The starting design is a nanobody set against a cupin domain-containing protein from Pseudomonadota. Its CDR3 reaches into a largely hydrophobic pocket among the target's β-strands, while CDR1 and CDR2 lie against a neighbouring turn and the strands beside it. All structures and binding effects described here are predictions from computer-generated interfaces, not measurements.

Target sequence: MSNLFDDLPRQADAELFTELLARDGLRIERIVSTGQSTPADQPYDQEHDEWVLLVKGAARLWIEGDGERDLRPGDHLLIPARRRHRVLWTPPDEPTVWLAIHLG

Starting nanobody: QVQLVESGGGLVQPGGSLRLSCAASGFTVYTYEMYWVRQAPGKGPEWLSHMGAFSNSIKYTDSVKGRFTISRDNAKNTLYLQMNSLKPDDTAVYYCVALNPGILIKFYWGQGTQVTVSS

Here is the predicted structure of the unmutated complex.
């Protein structure tokens, strides 16, 4: 038994990624942000769907075709394969915790 | 803690072969984008080969096609680069690089292994 809120730093130099489960076609991870954001000149896309849930903290997310949105705890979405996106902001003074499910 | 540890470098004569290994821990290699990158003295990094997450998709840069082969052993959580027909121009530090794709991108680099091709 483990808890997504175990061992949360108040600040870190970069996002922290913890693999919770990996199977053929599936990866589940915890992501912790402490103010990091996606660089403006490198929006991400990927070849696989990703489902994300914001569990603690806050974020501002841009998704190509959908625009910007603010996320609060309990918010979730599917980021479709090859859809460009950026995390624009996370609070620098508290941890933001994401649960991400990668569908390969 | 994500770690990538390269091994298998060394001194080899032109025309020789080497096999590089990248032992990964803290994540499952099959689920990350995996790359081999080299950096020769006085040059910028050259991205040589890529193996896709959740797939067997493989790409190579033109300078190594036909000579280098990337592969992955999921049971050992290890990435390989088989290098054949080595040339002096292949002399470089070789890095294993993992990309965590998704809502937040993260690159992880190994410490590198030196390959020297000289008579």
């Amino acid at each position: 038994m483990s808890n997504l809120f175990d061992d949360l730093p108040r600040q870190a130099d970069a996002e922290l990624f913890t693999e919770l489960l990996a199977r053929d076609g599936l990866r589940i991870e915890r992501i912790v942000s402490t103010g990091q954001s996606t660089p403006a000149d490198q929006p991400y896309d990927q070849e696989h769907d990703e489902w994300v849930l914001l569990v603690k903290g806050a974020a501002r997310l841009w998704i190509e075709g959908d625009g910007e949105r603010d996320l609060r705890p309990g918010d979730h979405l599917l980021i479709p394969a090859r859809r460009r996106h950026r995390v624009l902001w996370t609070p620098p003074d508290e941890p933001t915790v994401w649960l991400a499910i990668h569908l390969g | 803690q994500v770690q990538l540890v390269e091994s298998g470098g060394g001194l080899v004569q032109p025309g020789g072969s080497l096999r590089l290994s990248c032992a990964a821990s803290g994540f499952t290699v099959y689920t990350y984008e995996m790359y081999w990158v080299r950096q020769a003295p006085g040059k910028g990094p050259e991205w040589l080969s890529h193996m896709g997450a959740f797939s067997n998709s493989i790409k190579y840069t033109d300078s190594v096609k036909g000579r280098f082969t990337i592969s992955r052993d999921n049971a050992k959580n290890t990435l390989y680069l088989q290098m054949n027909s080595l040339k002096p121009d292949d002399t470089a530090v070789y890095y294993c690089v993992a990309l965590n794709p998704g809502i937040l991108i993260k690159f992880y680099w190994g410490q590198g292994t030196q390959v020297t091709v000289s008579s």

Residues are numbered sequentially along each chain, not by an antibody scheme. In the binder's CDR3, Ile103 occupies the pocket with Leu104 beside it, and Asn100 hydrogen-bonds to the target's Arg27 and Glu29. CDR2 contributes Phe54, and CDR1 forms hydrogen bonds through Thr28, Tyr30 and Thr31. Each step edits the template, meaning the best design so far, and is compared with it. All edits are to the binder.

The first step is p.Ile103Tyr. The isoleucine lies among the target's Val52, Leu61, Ile79, His85, Val87 and Trp98, and touches Glu50, to which its backbone hydrogen-bonds. Predicted affinity is far lower, and the edit is dropped. The variant has no reliable placement on the target; a long, rigid ring with a polar tip probably fits this pocket poorly.

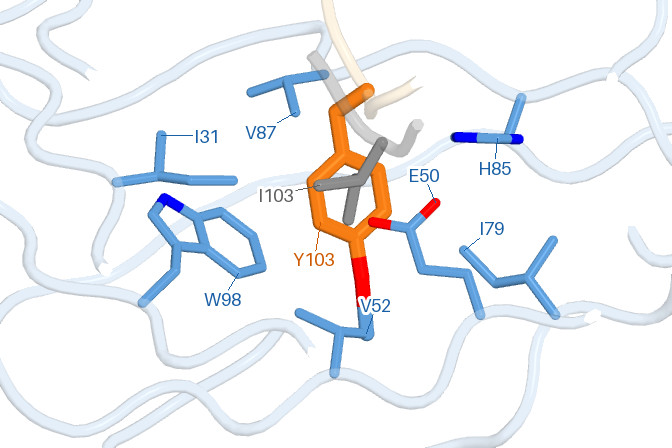
The site of p.Ile103Tyr, with the old side chain in gray, the new one in orange and target residues, including Glu50, Val52, Ile79 and Trp98, in blue. These views use one predicted model apiece and draw its polar contacts as dashes; the discussion ignores those that don't recur across predictions.

Next, p.Phe54Thr replaces the CDR2 ring that rests against the target's Gly25, Leu26, Arg27, His48, His102 and Gly104. The design ranks far worse. No dependable binding arrangement emerges. Glycines leave backbone exposed for a flat ring to cover, and threonine is presumably too small to do so.

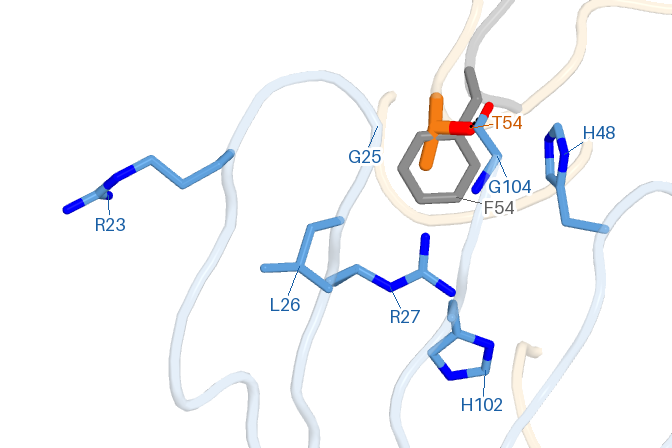
The edit p.Phe54Thr beside target Gly25, Leu26, Arg27, His48 and His102.

The edit p.Ile105Ala shortens a CDR3 side chain whose only partner is the target's Tyr44. Predicted affinity is essentially unchanged, and the template stays. Alanine still reaches Tyr44, which suggests that the rest of the isoleucine contributes little.

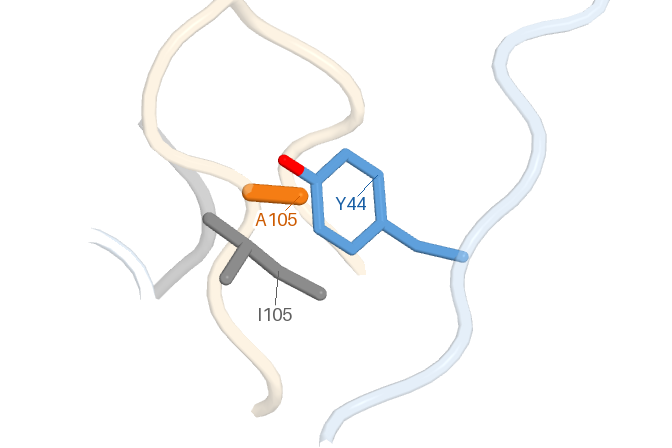
The edit p.Ile105Ala next to target Tyr44.

With p.Ile105Phe, the same isoleucine facing target Tyr44 becomes aromatic. The design ranks about level with the template, which is kept. Phenylalanine touches Tyr44 and gains no other partner. Since neither shrinking nor enlarging it matters much, this looks like a permissive position.

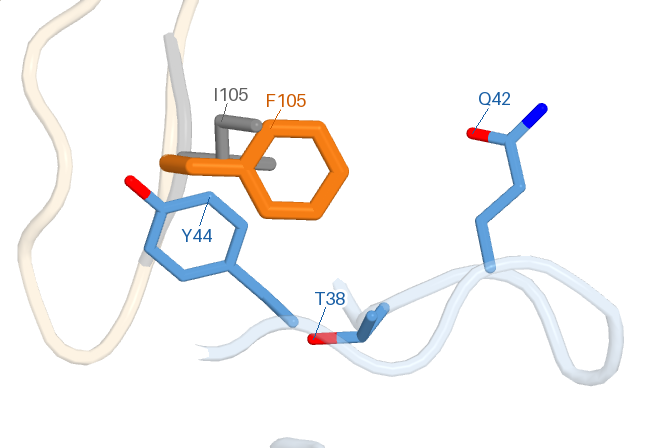
The edit p.Ile105Phe with target Thr38, Gln42 and Tyr44.

The fifth step combines p.Phe54Leu + p.Asn100Gln + p.Gly102Ser + p.Tyr108Val. Phe54 covers the target's Gly25 patch, and Asn100 bonds to target Arg27 and Glu29 while touching Phe17. Gly102 makes a backbone hydrogen bond to target His85, and Tyr108 only grazes Phe17. The modelled interaction gets much weaker, and the set is discarded. The complex is too uncertain to read contacts from. Losing the ring at 54 could be enough, but no edit is isolated.

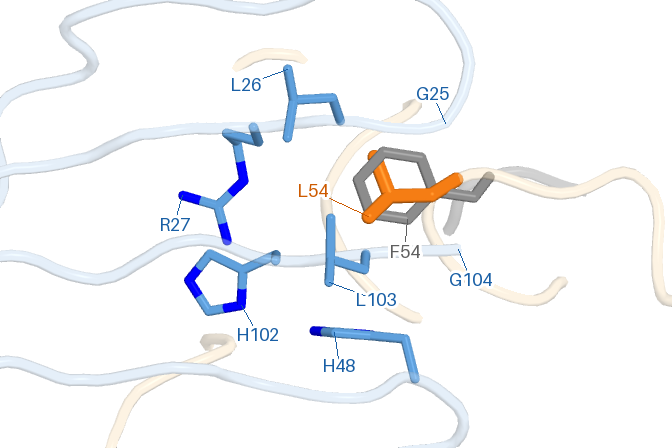
The p.Phe54Leu site with target Gly25, Leu26, Arg27, His48 and His102.

In p.Gly102Arg, a long, charged side chain is added to the CDR3 glycine whose backbone bonds to target His85. This variant ranks far below the template. Its position on the target is unresolved. The glycine adjoins the residue in the pocket, so there may be little room, or the loop may need a backbone shape that glycine adopts most easily.

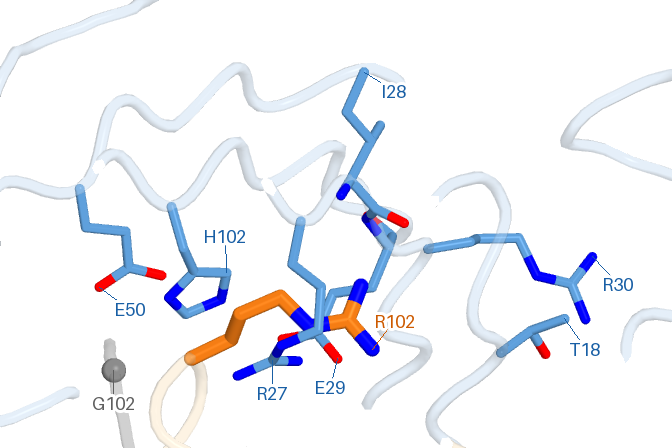
The edit p.Gly102Arg, overlaid on the template's pose, near target Arg27, Glu29, Glu50 and His102.

The following step is p.Phe27Ser + p.Phe54Tyr + p.Leu104Arg + p.Tyr108Leu. The binder's Phe27 and Tyr108 just brush target Glu19 and Phe17, respectively. Phe54 lies on the Gly25 patch, and Leu104 meets target Glu15, Phe17 and Val87. Predicted affinity falls sharply, so the template stands. No credible complex is obtained. A charge beside Phe17 and Val87 is one plausible cost, though any of the edits could contribute.

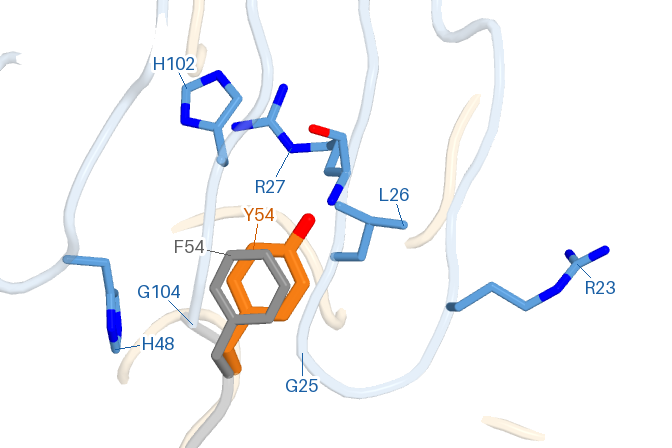
The edit p.Phe54Tyr, overlaid on the template's pose, with target Gly25, Leu26, Arg27 and His102.

Then p.Pro101Asn + p.Ile103Asn + p.Leu104Val + p.Ile105Leu reworks CDR3. Pro101 lightly touches target Arg27, Gln46 and His102; Ile103 fills the pocket; Leu104 meets Glu15, Phe17 and Val87; and Ile105 leans on Tyr44. The design ranks worse and is set aside. Its contacts cannot be assigned reliably. A polar amide in the hydrophobic pocket is a reasonable suspect, although this step cannot single it out.

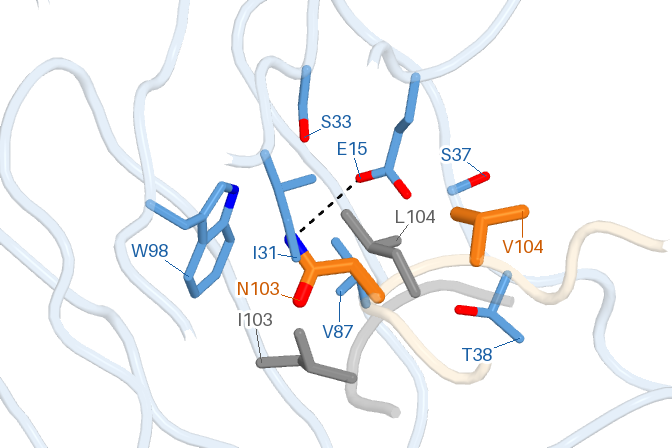
The edits p.Ile103Asn and p.Leu104Val near target Glu15, Ile31, Val87 and Trp98.

The edit p.Lys106Arg keeps the positive charge of a CDR3 residue lying against target Phe17. The modelled interaction is about as strong as before, and lysine stays. Arginine retains the Phe17 contact and adds a hydrogen bond to the backbone of target Glu15. That bond brings no evident gain, perhaps because water serves these groups equally well.

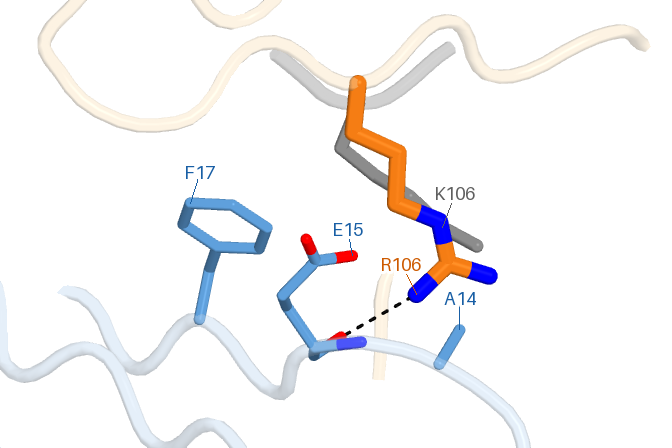
The edit p.Lys106Arg with target Ala14, Glu15 and Phe17.

With p.Ile103Val, the residue in the target's Val52, Ile79 and Trp98 pocket loses one carbon. Predicted affinity holds roughly steady, and the template is retained. Valine keeps the backbone bond and its contacts with Glu50, Val52, Ile79 and Trp98, but gives up Leu61, His85 and Val87. The pocket seems to ask for a compact aliphatic group without needing to be filled completely.

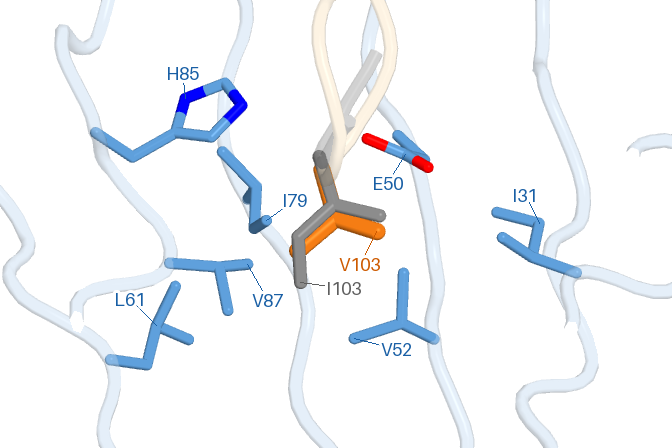
The edit p.Ile103Val among target Glu50, Val52, Leu61, Ile79, His85 and Val87.

In the eleventh step, p.Pro101Ser replaces the CDR3 proline that skims target Arg27, Gln46 and His102. The design ranks better and becomes the template. Serine now sits against target Tyr44. Removing the proline ring may let the loop settle more comfortably, and the new contact may help as well.

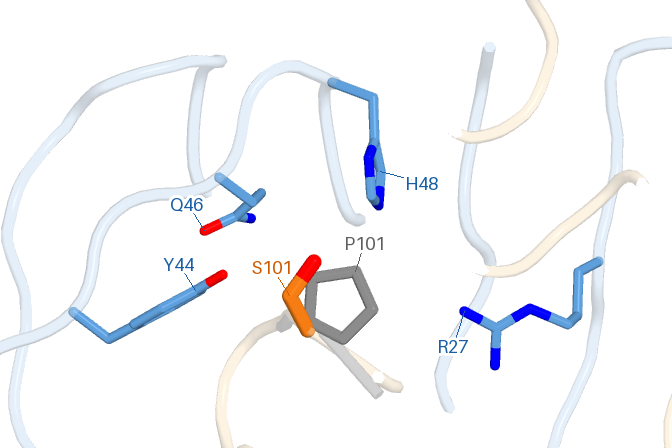
The edit p.Pro101Ser with target Arg27, Tyr44, Gln46 and His48.

On this template, p.Phe54Tyr adds a hydroxyl to the ring that contacts target Gly25, Leu26, Arg27, His102 and Gly104. Predicted affinity is much lower, and phenylalanine is kept. The binder no longer finds a well-defined seat. With threonine also disfavored, the site appears to need a plain phenyl ring, and the hydroxyl may be crowded or left without a partner.

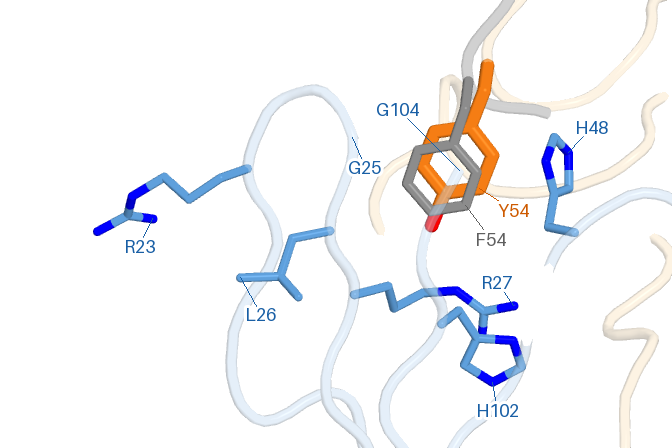
The edit p.Phe54Tyr against target Gly25, Leu26, Arg27, His102 and Gly104.

The next combination is p.Tyr30Ile + p.Phe54Gln + p.Ser101Arg + p.Leu104Phe. Tyr30 touches and hydrogen-bonds to target Asp24, Phe54 covers the Gly25 patch, Ser101 meets Tyr44, and Leu104 contacts Glu15, Phe17 and Val87. The result ranks far worse, and none of it is adopted. No trustworthy interface is available to inspect. Losing Phe54 would fit the earlier results, but the other edits cannot be judged from this mixture.

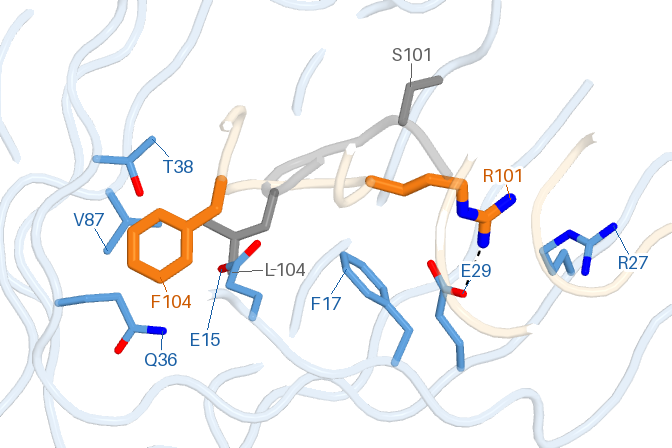
The edits p.Leu104Phe and p.Ser101Arg near target Glu15, Phe17, Arg27, Glu29 and Val87.

In CDR1, p.Thr31Trp replaces a threonine that lies against target Arg27 and hydrogen-bonds to it through both backbone and side chain. The modelled interaction gets far weaker, and the edit is rejected. The variant's placement is uncertain. Tryptophan removes the bonding hydroxyl and is probably too bulky for so close an approach.

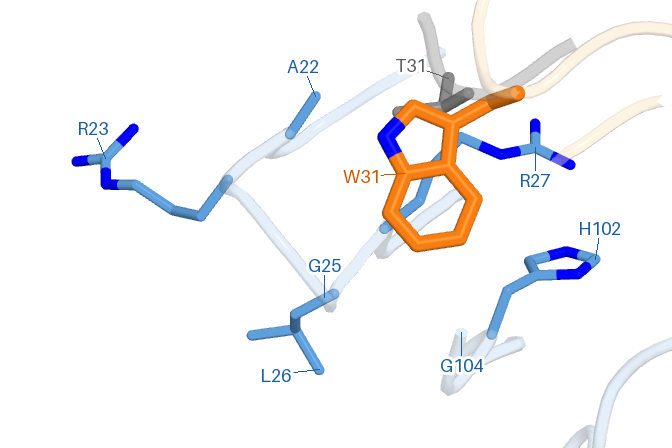
The edit p.Thr31Trp with target Ala22, Arg23, Gly25, Leu26 and Arg27.

Now p.Leu104Phe is made alone, at the leucine touching target Glu15, Phe17 and Val87. Predicted affinity is higher, and the edit is carried forward. Phenylalanine keeps those partners and also reaches target Ile31 and Trp98, apparently covering hydrophobic surface that leucine leaves open. The same edit was part of the thirteenth step, a reminder that a poorly ranked combination can conceal a useful change.

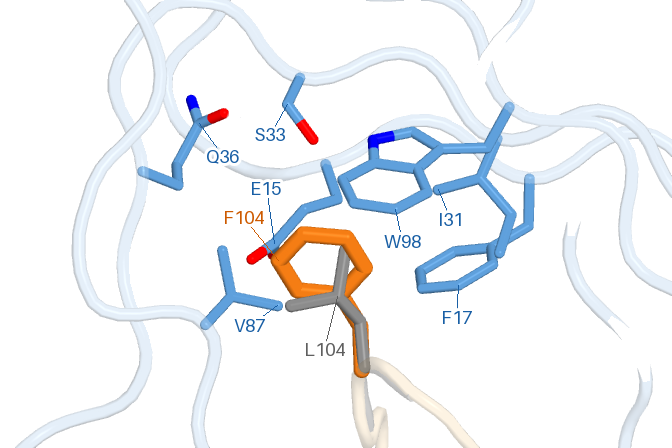
The edit p.Leu104Phe among target Glu15, Phe17, Ile31, Val87 and Trp98.

The edit p.Tyr30Asn shortens the CDR1 residue that touches and hydrogen-bonds to target Asp24. The ranking hardly moves, and tyrosine remains in the template. Asparagine makes no persistent contact with the target, and the binder's Ser101 also loses its contact with Tyr44. Neither interaction seems essential, so the earlier gain from serine may owe more to removing proline.

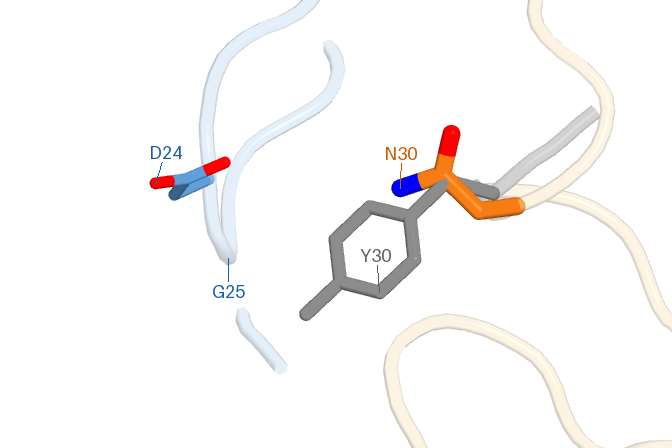
The edit p.Tyr30Asn beside target Asp24 and Gly25.

The seventeenth step is p.Tyr32Phe + p.Ser101Asn + p.Ile103Leu + p.Ile105Gln. Tyr32 rests against target Arg27, Ser101 and Ile105 both meet Tyr44, and Ile103 holds the pocket. The modelled interaction gets stronger, and all four edits enter the template. Phe32 keeps Arg27 and Gln105 keeps Tyr44. Leu103 preserves the backbone bond to Glu50 and touches Val52, Ile79, Val87 and Trp98, though not Leu61. Asn101 now hydrogen-bonds to the backbone of target Asp45 and lies against Gln46. That added link is a possible explanation, but the credit belongs to the set.

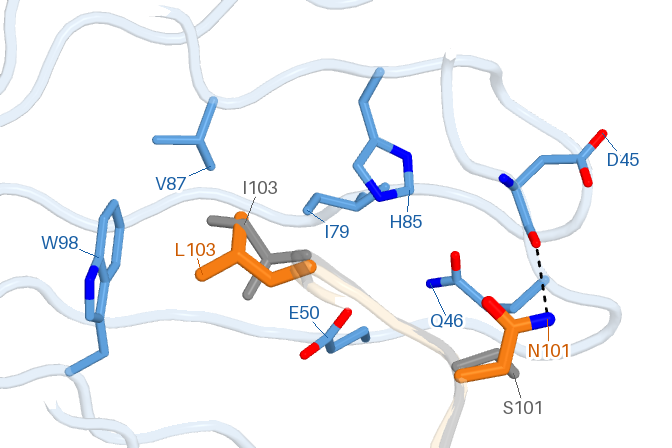
The edits p.Ile103Leu and p.Ser101Asn with target Asp45, Gln46, Glu50, Ile79, Val87 and Trp98.

Then comes p.Thr28Tyr + p.Gly102Asp + p.Phe104Leu + p.Tyr108Trp. Thr28 hydrogen-bonds to target Glu19 and touches Ala22, while Gly102 bonds to His85. Phe104 spans target Glu15, Phe17, Ile31, Val87 and Trp98, and Tyr108 has only a glancing contact with Phe17. The design ranks far worse, leaving the template as it is. No convincing binding mode is found. The set undoes the gain at 104, removes the threonine hydroxyl and puts a charge at the glycine, and their separate costs are unknown.

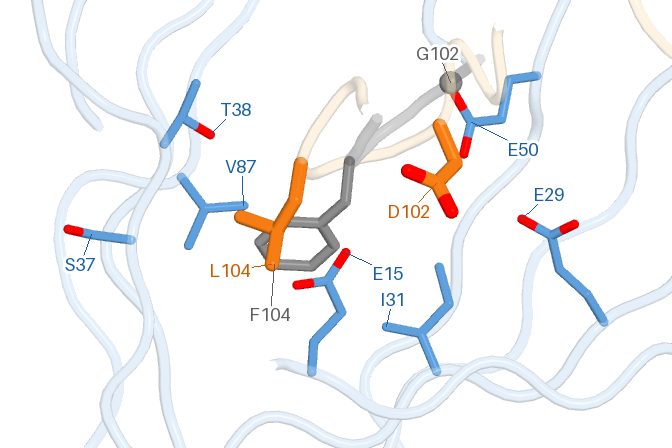
The edits p.Phe104Leu and p.Gly102Asp near target Glu15, Glu29, Ile31, Glu50 and Val87.

The best design overall is the one from the seventeenth step, which differs from the start by p.Tyr32Phe + p.Pro101Asn + p.Ile103Leu + p.Leu104Phe + p.Ile105Gln. It ranks far better than the starting nanobody, and its modelled interface carries moderate confidence.

Final nanobody: QVQLVESGGGLVQPGGSLRLSCAASGFTVYTFEMYWVRQAPGKGPEWLSHMGAFSNSIKYTDSVKGRFTISRDNAKNTLYLQMNSLKPDDTAVYYCVALNNGLFQKFYWGQGTQVTVSS

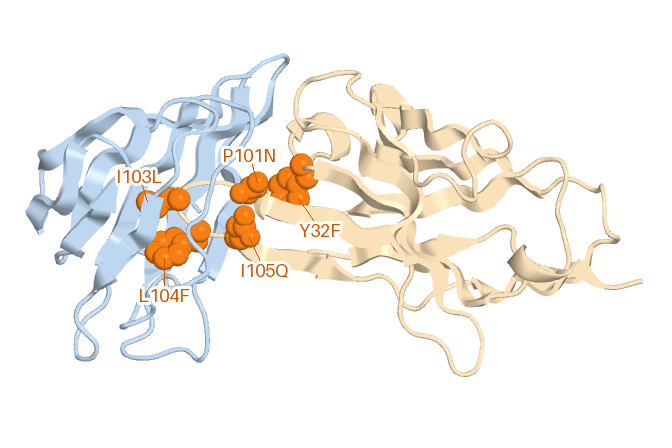
The whole final complex, with the target in pale blue, the binder in pale orange and the side chains that differ from the start as orange spheres.

For this target, the predictions favor a binder with hydrophobic anchors in both CDR2 and CDR3. Binder position 54 calls for phenylalanine over the target's Gly25 patch, where even tyrosine ranks far worse. Position 103 suits a compact aliphatic side chain: isoleucine and valine rank alike, and leucine appears in the best design. At 104, phenylalanine is preferred to leucine and extends the contact to target Ile31 and Trp98.

Around these anchors, the predictions favor keeping the binder's Thr31 against target Arg27 and Gly102 against His85. Thr28 and Asn100 retain their hydrogen bonds in the best design, though neither is tested alone. Position 101 does better with a small polar residue than with proline. There is latitude at 105, and asparagine at 30 or arginine at 106 makes little difference. The changes to avoid, by these predictions, are replacing Phe54, adding bulk at 31, putting a charged side chain at 102, and introducing a large or polar one at 103.